# Tuning a minibinder against a DUF1217 protein

The target, a DUF1217 domain-containing protein from Hyphomicrobiales: MQPWFQDLRSPAARSGAPAGWTQDPGATTMRWRRWGLSAMAIDFGSTFATYNYYQKNSAMALKTKAAEPIVKNDIAYFRANITKVKTVDEFVGNYRLFNFAMNAFGLSEMANAKAYMKKVLNSDLSDSSSFVNKLADDKFKVFARAFSNLNPTNALTTVPATADDVVGYYLNQSIETELGQTDQGVQLALYFKRNAATIKSAYSILGDPALYKVVKTVFNLPDNMGKVDIAQQKRIVDAKLNVNDLQDPTKVNKLLQRFAAIWDATNNTAANNPILTLFNTSSSRSSVSSGAASSIIGLKYGG

The starting 76-residue minibinder: SLSSDDLLDILPIALRKGLSNASEAESWLKSKGFSDDEIESLVILFELFMSGDDDDDEEKIDEALDEMFEKFDDDS

The target site combines a largely nonpolar surface (Met110, Ala115, Tyr116, Phe131, Tyr203) with charged residues such as Glu109, Lys119 and Lys134. The binder initially meets it with helices 1, 3 and 4. Residue numbers above 76 always belong to the target.

However plausible, the structures and binding effects here are computed predictions, not measurements. Each variant is compared with the parent sequence, the best design so far, and its edits carry forward only if it improves on that design.

## 1. R16D + N21A + E47A

What happens when binder Arg16, resting against target Glu109 and Met110, turns acidic, while Asn21 and Glu47, both without steady contacts, become alanine? By the model, the variant is less likely to bind. It finds no reliable placement. Asp16 may repel Glu109, though the edits cannot be separated.

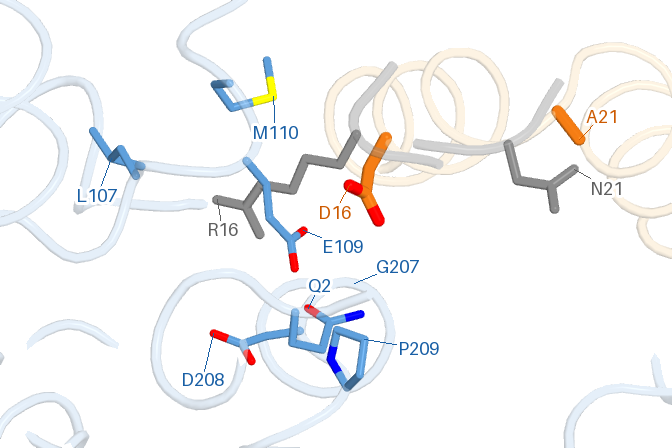
R16D and N21A with target Glu109, Met110 and Asp208; old side chains are gray, new ones orange and target residues blue. These views use one predicted model apiece and draw its polar contacts as dashes; the text counts only contacts that most of the models share.

## 2. F46W

Does a larger ring matter at Phe46, a helix 3 residue with no lasting target contact? Predicted binding becomes far more likely, and this variant becomes the parent sequence.

Trp46 has no steady contact either, but the binder shifts. Its Asp6 reaches Tyr203, Leu11 trades Phe131 for Tyr116, and Phe49 settles against Ala115 while losing a backbone hydrogen bond to Lys114. The benefit seems indirect, perhaps arising from altered packing within the binder.

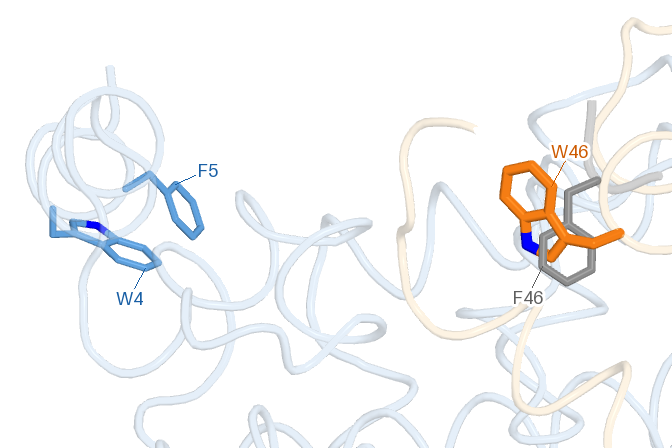
F46W with target Trp4 and Phe5.

## 3. L11F + L15E + L65R

Binder Leu11 touches Tyr116, Leu15 lies against Met110, Ala113 and Tyr116, and Leu65 meets Lys119 and Phe131. What if they become aromatic, acidic and basic, respectively? The model finds binding far less likely and settles on no clear arrangement. Burying charges against nonpolar surface is a plausible cause, as is crowding by Phe11.

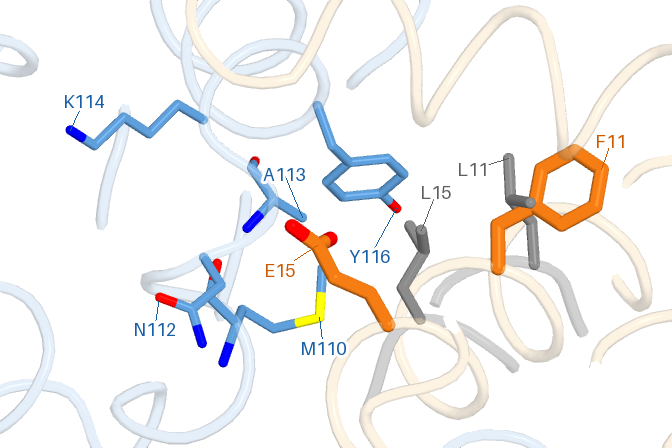
L15E and L11F laid onto the earlier pose, with target Met110, Ala113 and Tyr116.

## 4. D6E

How does an extra methylene affect helix 1's Asp6, which leans on target Tyr203? This variant is far less likely to bind, by the model. No dependable pose emerges, and the contacts do not explain so large an effect.

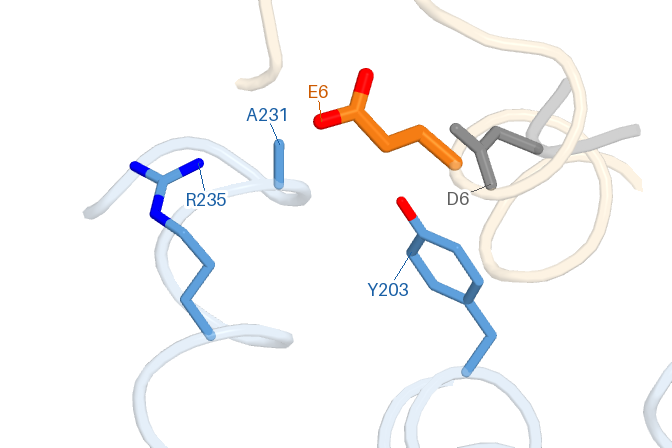
D6E laid onto the earlier pose, with target Tyr203, Ala231 and Arg235.

## 5. F49Y

What does a hydroxyl do to helix 3's Phe49, nestled among target Ala115, Tyr116 and Phe131? It makes modelled binding far less likely. Tyr49 keeps the first two partners but loses Phe131, while binder Leu8 leaves Leu135 and Phe69 leaves Lys134. This nonpolar spot probably accommodates a polar tip poorly.

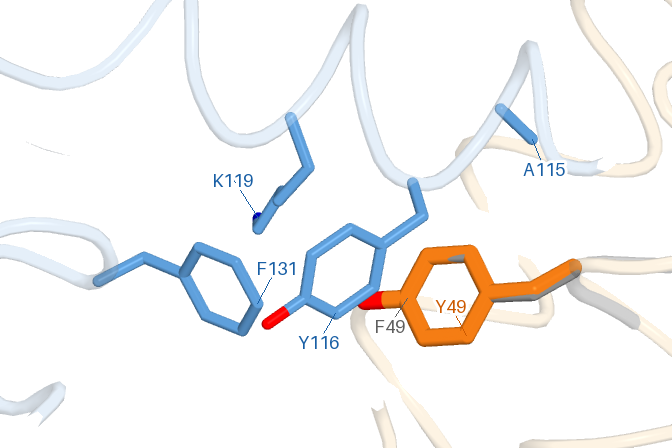
F49Y, the old binder laid onto the new pose, with target Ala115, Tyr116 and Phe131.

## 6. K17E + M50H + D62W

Binder Lys17 grazes Tyr301, Met50 rests on Ala113, and Asp62 forms a salt bridge with Lys119. What comes of replacing all three? The variant is predicted to be far less likely to bind, and its placement is uncertain. Tryptophan cannot form that salt bridge, which may contribute alongside the other edits.

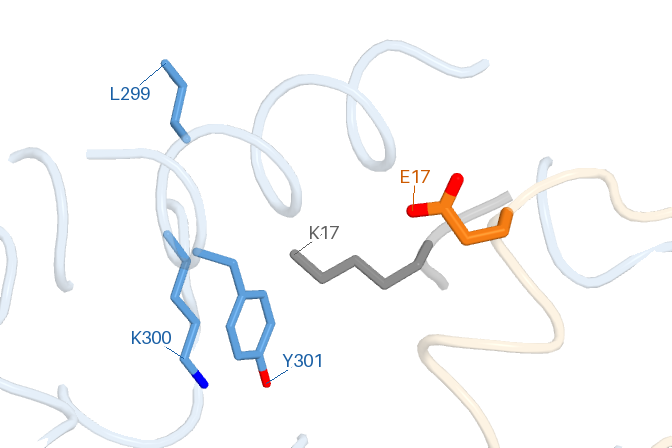
K17E with target Leu299, Lys300 and Tyr301.

## 7. P12S + K32Q + F69Y

Binder Pro12 contacts Met110, Tyr116 and Phe140, Lys32 hydrogen-bonds to Gly226's backbone, and Phe69 touches Lys134. How do serine, glutamine and tyrosine fare here? Binding is more likely, by the model, so all three enter the parent sequence.

Ser12 only brushes proline's partners, and Tyr69 keeps Lys134. On helix 2, Gln32 lies against Asp229 and hydrogen-bonds to Ile230's backbone. Binder Ile13 and Trp28 also reach Ile230, and Arg16 meets Gly207, although Leu11 loses Tyr116 and Leu15 loses Ala113. Packing around Ile230 may explain the gain, but no single edit can claim it.

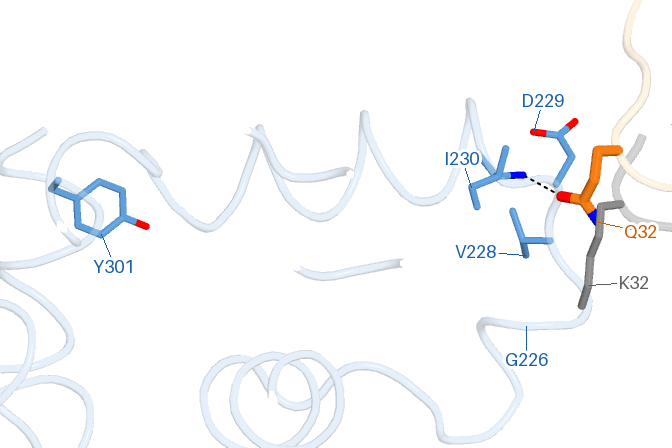
K32Q with target Gly226, Asp229 and Ile230.

## 8. D74F

What if Asp74, a loop residue without steady target contact, becomes aromatic? The modelled likelihood of binding is about the same. Binder Phe49 loses touch with Lys119, and Phe74 finds no partner, probably lying too far away.

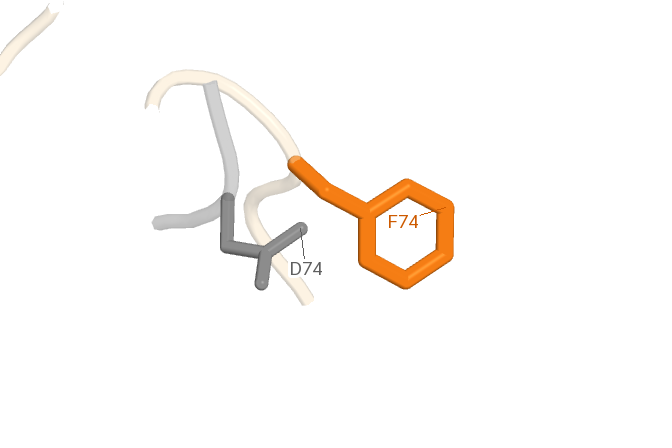
D74F, with no target residue close enough to draw.

## 9. D5S + L8Y + F34Y

Binder Asp5 skims Lys134, Leu8 fits against Phe131, Lys134 and Leu135, and loop residue Phe34 touches Ile230. How do a serine and two tyrosines compare? They leave the variant far less likely to bind, by the model. Ser5 still skims Lys134, but Tyr8 loses Phe131, Tyr34 scarcely reaches Ile230, and binder Ile13 parts from Ile230. The bulkier, more polar side chains may disturb both nonpolar patches.

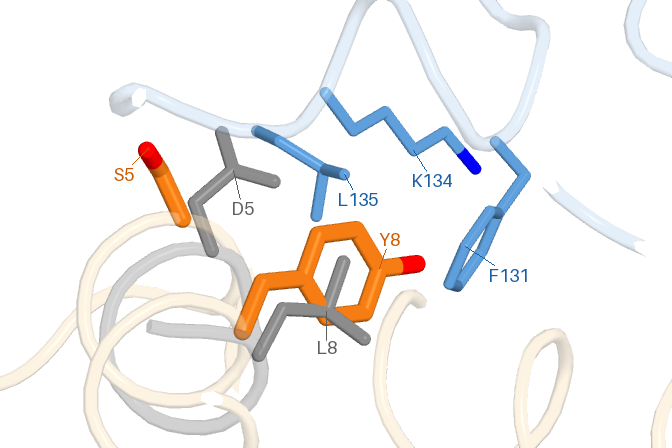
L8Y and D5S with target Phe131, Lys134 and Leu135.

## 10. Q32R

What changes when arginine replaces binder Gln32, the partner of Asp229 and Ile230's backbone? Predicted binding becomes less likely. Arg32 bonds instead to the backbones of Gly226 and Val228. Binder Ser12 gains Phe140, but Arg16 loses Gly207 and its salt bridge to Glu109. The shorter, neutral glutamine seems to seat the binder better.

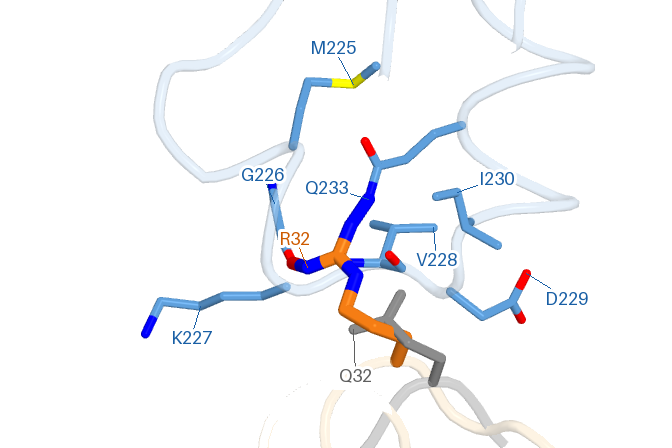
Q32R with target Gly226, Val228, Asp229 and Ile230.

## 11. S20K + S27E + Q32K

Suppose Gln32, beside Asp229 and Ile230, reverts to lysine while binder Ser20 and Ser27, neither in steady contact, gain charges. What follows? The model judges binding less likely. Lys20 and Glu27 find no target partners. Lys32 touches Ile230 but bonds to Gly226, while Ile13 loses Ile230 and Arg16 loses Gly207. The resemblance to Q32R points toward position 32 without isolating it.

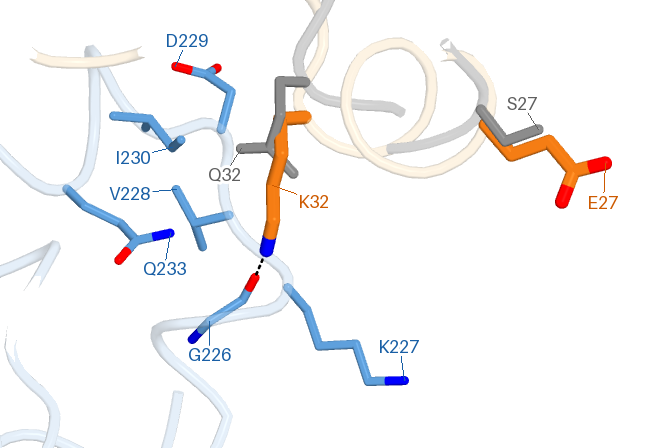
Q32K and S27E with target Gly226, Asp229 and Ile230.

## 12. L65V

How does a smaller side chain serve at helix 4's Leu65, which touches target Phe131? The variant is less likely to bind, by the model. Val65 keeps Phe131 and adds Lys119, and binder Asp5 gains a salt bridge to Lys134, so the contacts do not explain this. Valine's weaker preference for helices might.

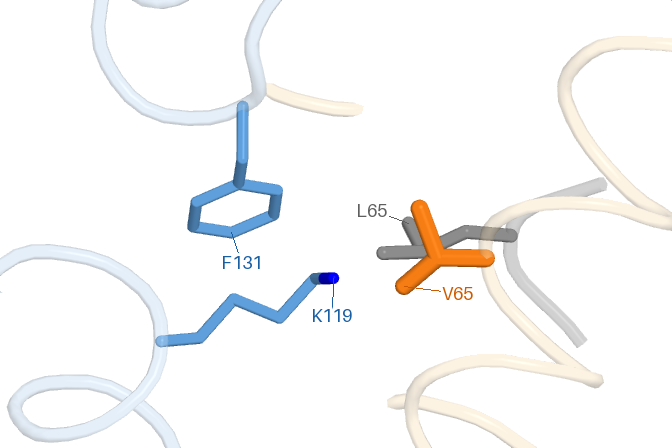
L65V with target Lys119 and Phe131.

## 13. S23D

Does a negative charge matter at helix 2's Ser23, which has no regular target partner? Predicted binding is about as likely as before. Asp23 also lacks a partner and presumably faces solvent.

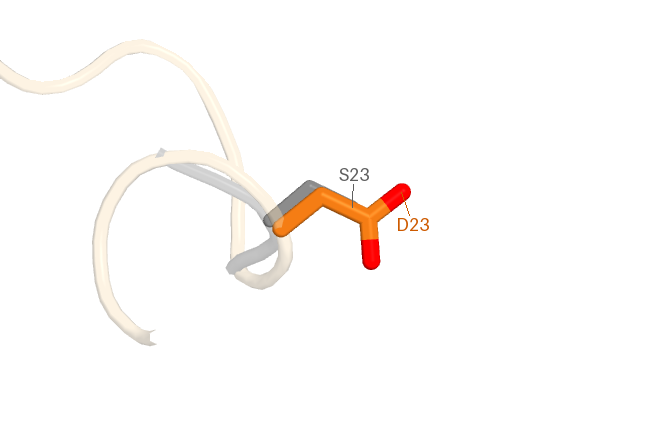
S23D, with no target residue near enough to show.

## 14. E24Q

What about neutralizing neighboring Glu24, likewise without lasting target contact? The model sees essentially no change in the chance of binding. Gln24 stays unengaged. Binder Arg16 loses salt bridges to Glu109 and Asp208, suggesting that these pairings are not decisive.

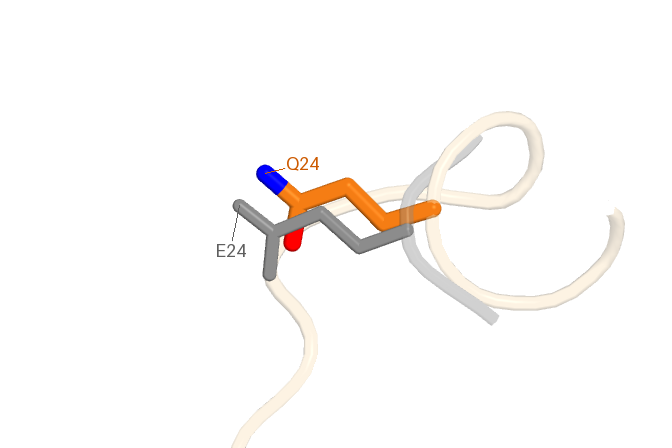
E24Q, with no target residue within drawing range.

## 15. D6E

How does lengthening Asp6, still against target Tyr203, play out in the current parent sequence? This time the variant is about equally likely to bind, by the model. Glu6 keeps Tyr203, while binder Met50 loses Asn112. The contrast with variant 4 suggests that tolerance depends on the rest of the interface.

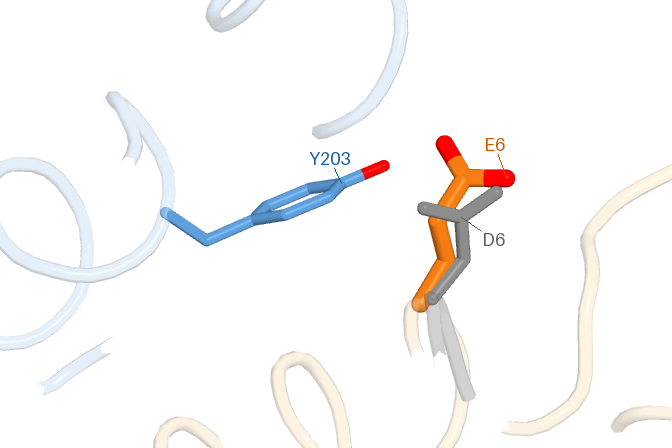
D6E with target Tyr203.

## 16. D9E + Q32R + M50A

Binder Asp9 touches Tyr203 and hydrogen-bonds to Ala136's backbone, Gln32 engages Asp229 and Ile230, and Met50 covers Asn112 and Ala113. What if the first two grow and the third shrinks? Modelled binding is far less likely. Glu9 preserves its contacts, but Arg32 switches to Gly226 and Ala50 merely grazes Asn112. Binder Ile10 moves from Tyr203 to Ile230, which Trp28 loses. Reduced packing at position 50 may compound the cost of Q32R.

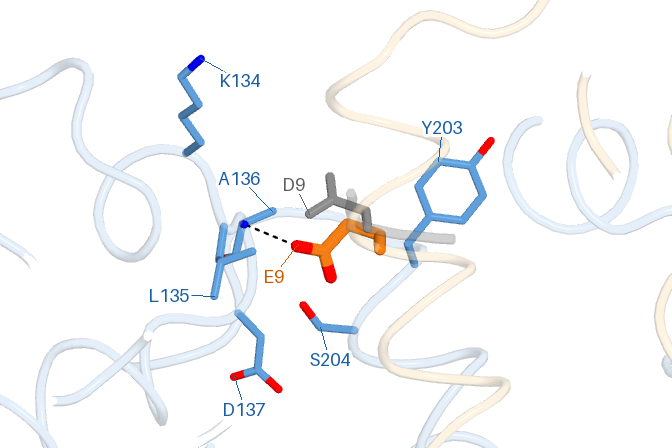
D9E with target Ala136, Asp137 and Tyr203.

## What the target wants

The best design carries P12S + K32Q + F46W + F69Y and is far more likely to bind than the start, by the model.

Its sequence: SLSSDDLLDILSIALRKGLSNASEAESWLKSQGFSDDEIESLVILWELFMSGDDDDDEEKIDEALDEMYEKFDDDS

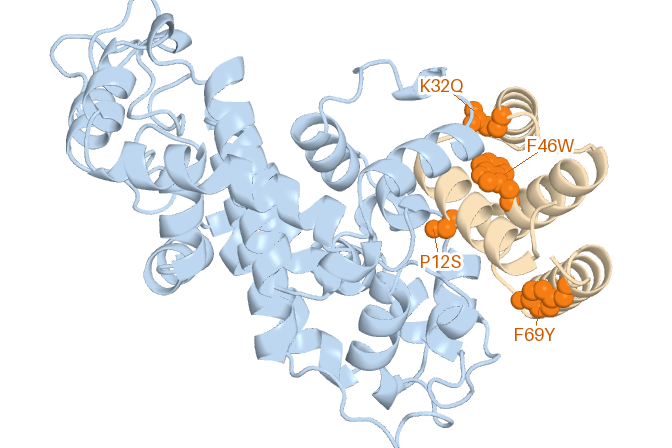
The final complex, with the target pale blue, the binder pale orange and side chains that differ from the start as orange spheres.

The predictions favor nonpolar binder side chains on two target patches: Leu8, Leu15, Phe49 and Leu65 across Met110, Tyr116 and Phe131, and Ile13, Trp28 and Phe34 around Ile230. Binder Asp9 and Gln32 add hydrogen bonds to the target backbone, while Arg16 and Asp62 meet opposite charges.

The clearest preferences, from single edits, are tryptophan over phenylalanine at 46, phenylalanine over tyrosine at 49, glutamine over arginine at 32, and leucine over valine at 65. More tentatively, from combined edits, the predictions favor keeping Met50 and Asp62, and avoiding acids at 15 and 16, tyrosines at 8 and 34, and positive charges at 32 and 65.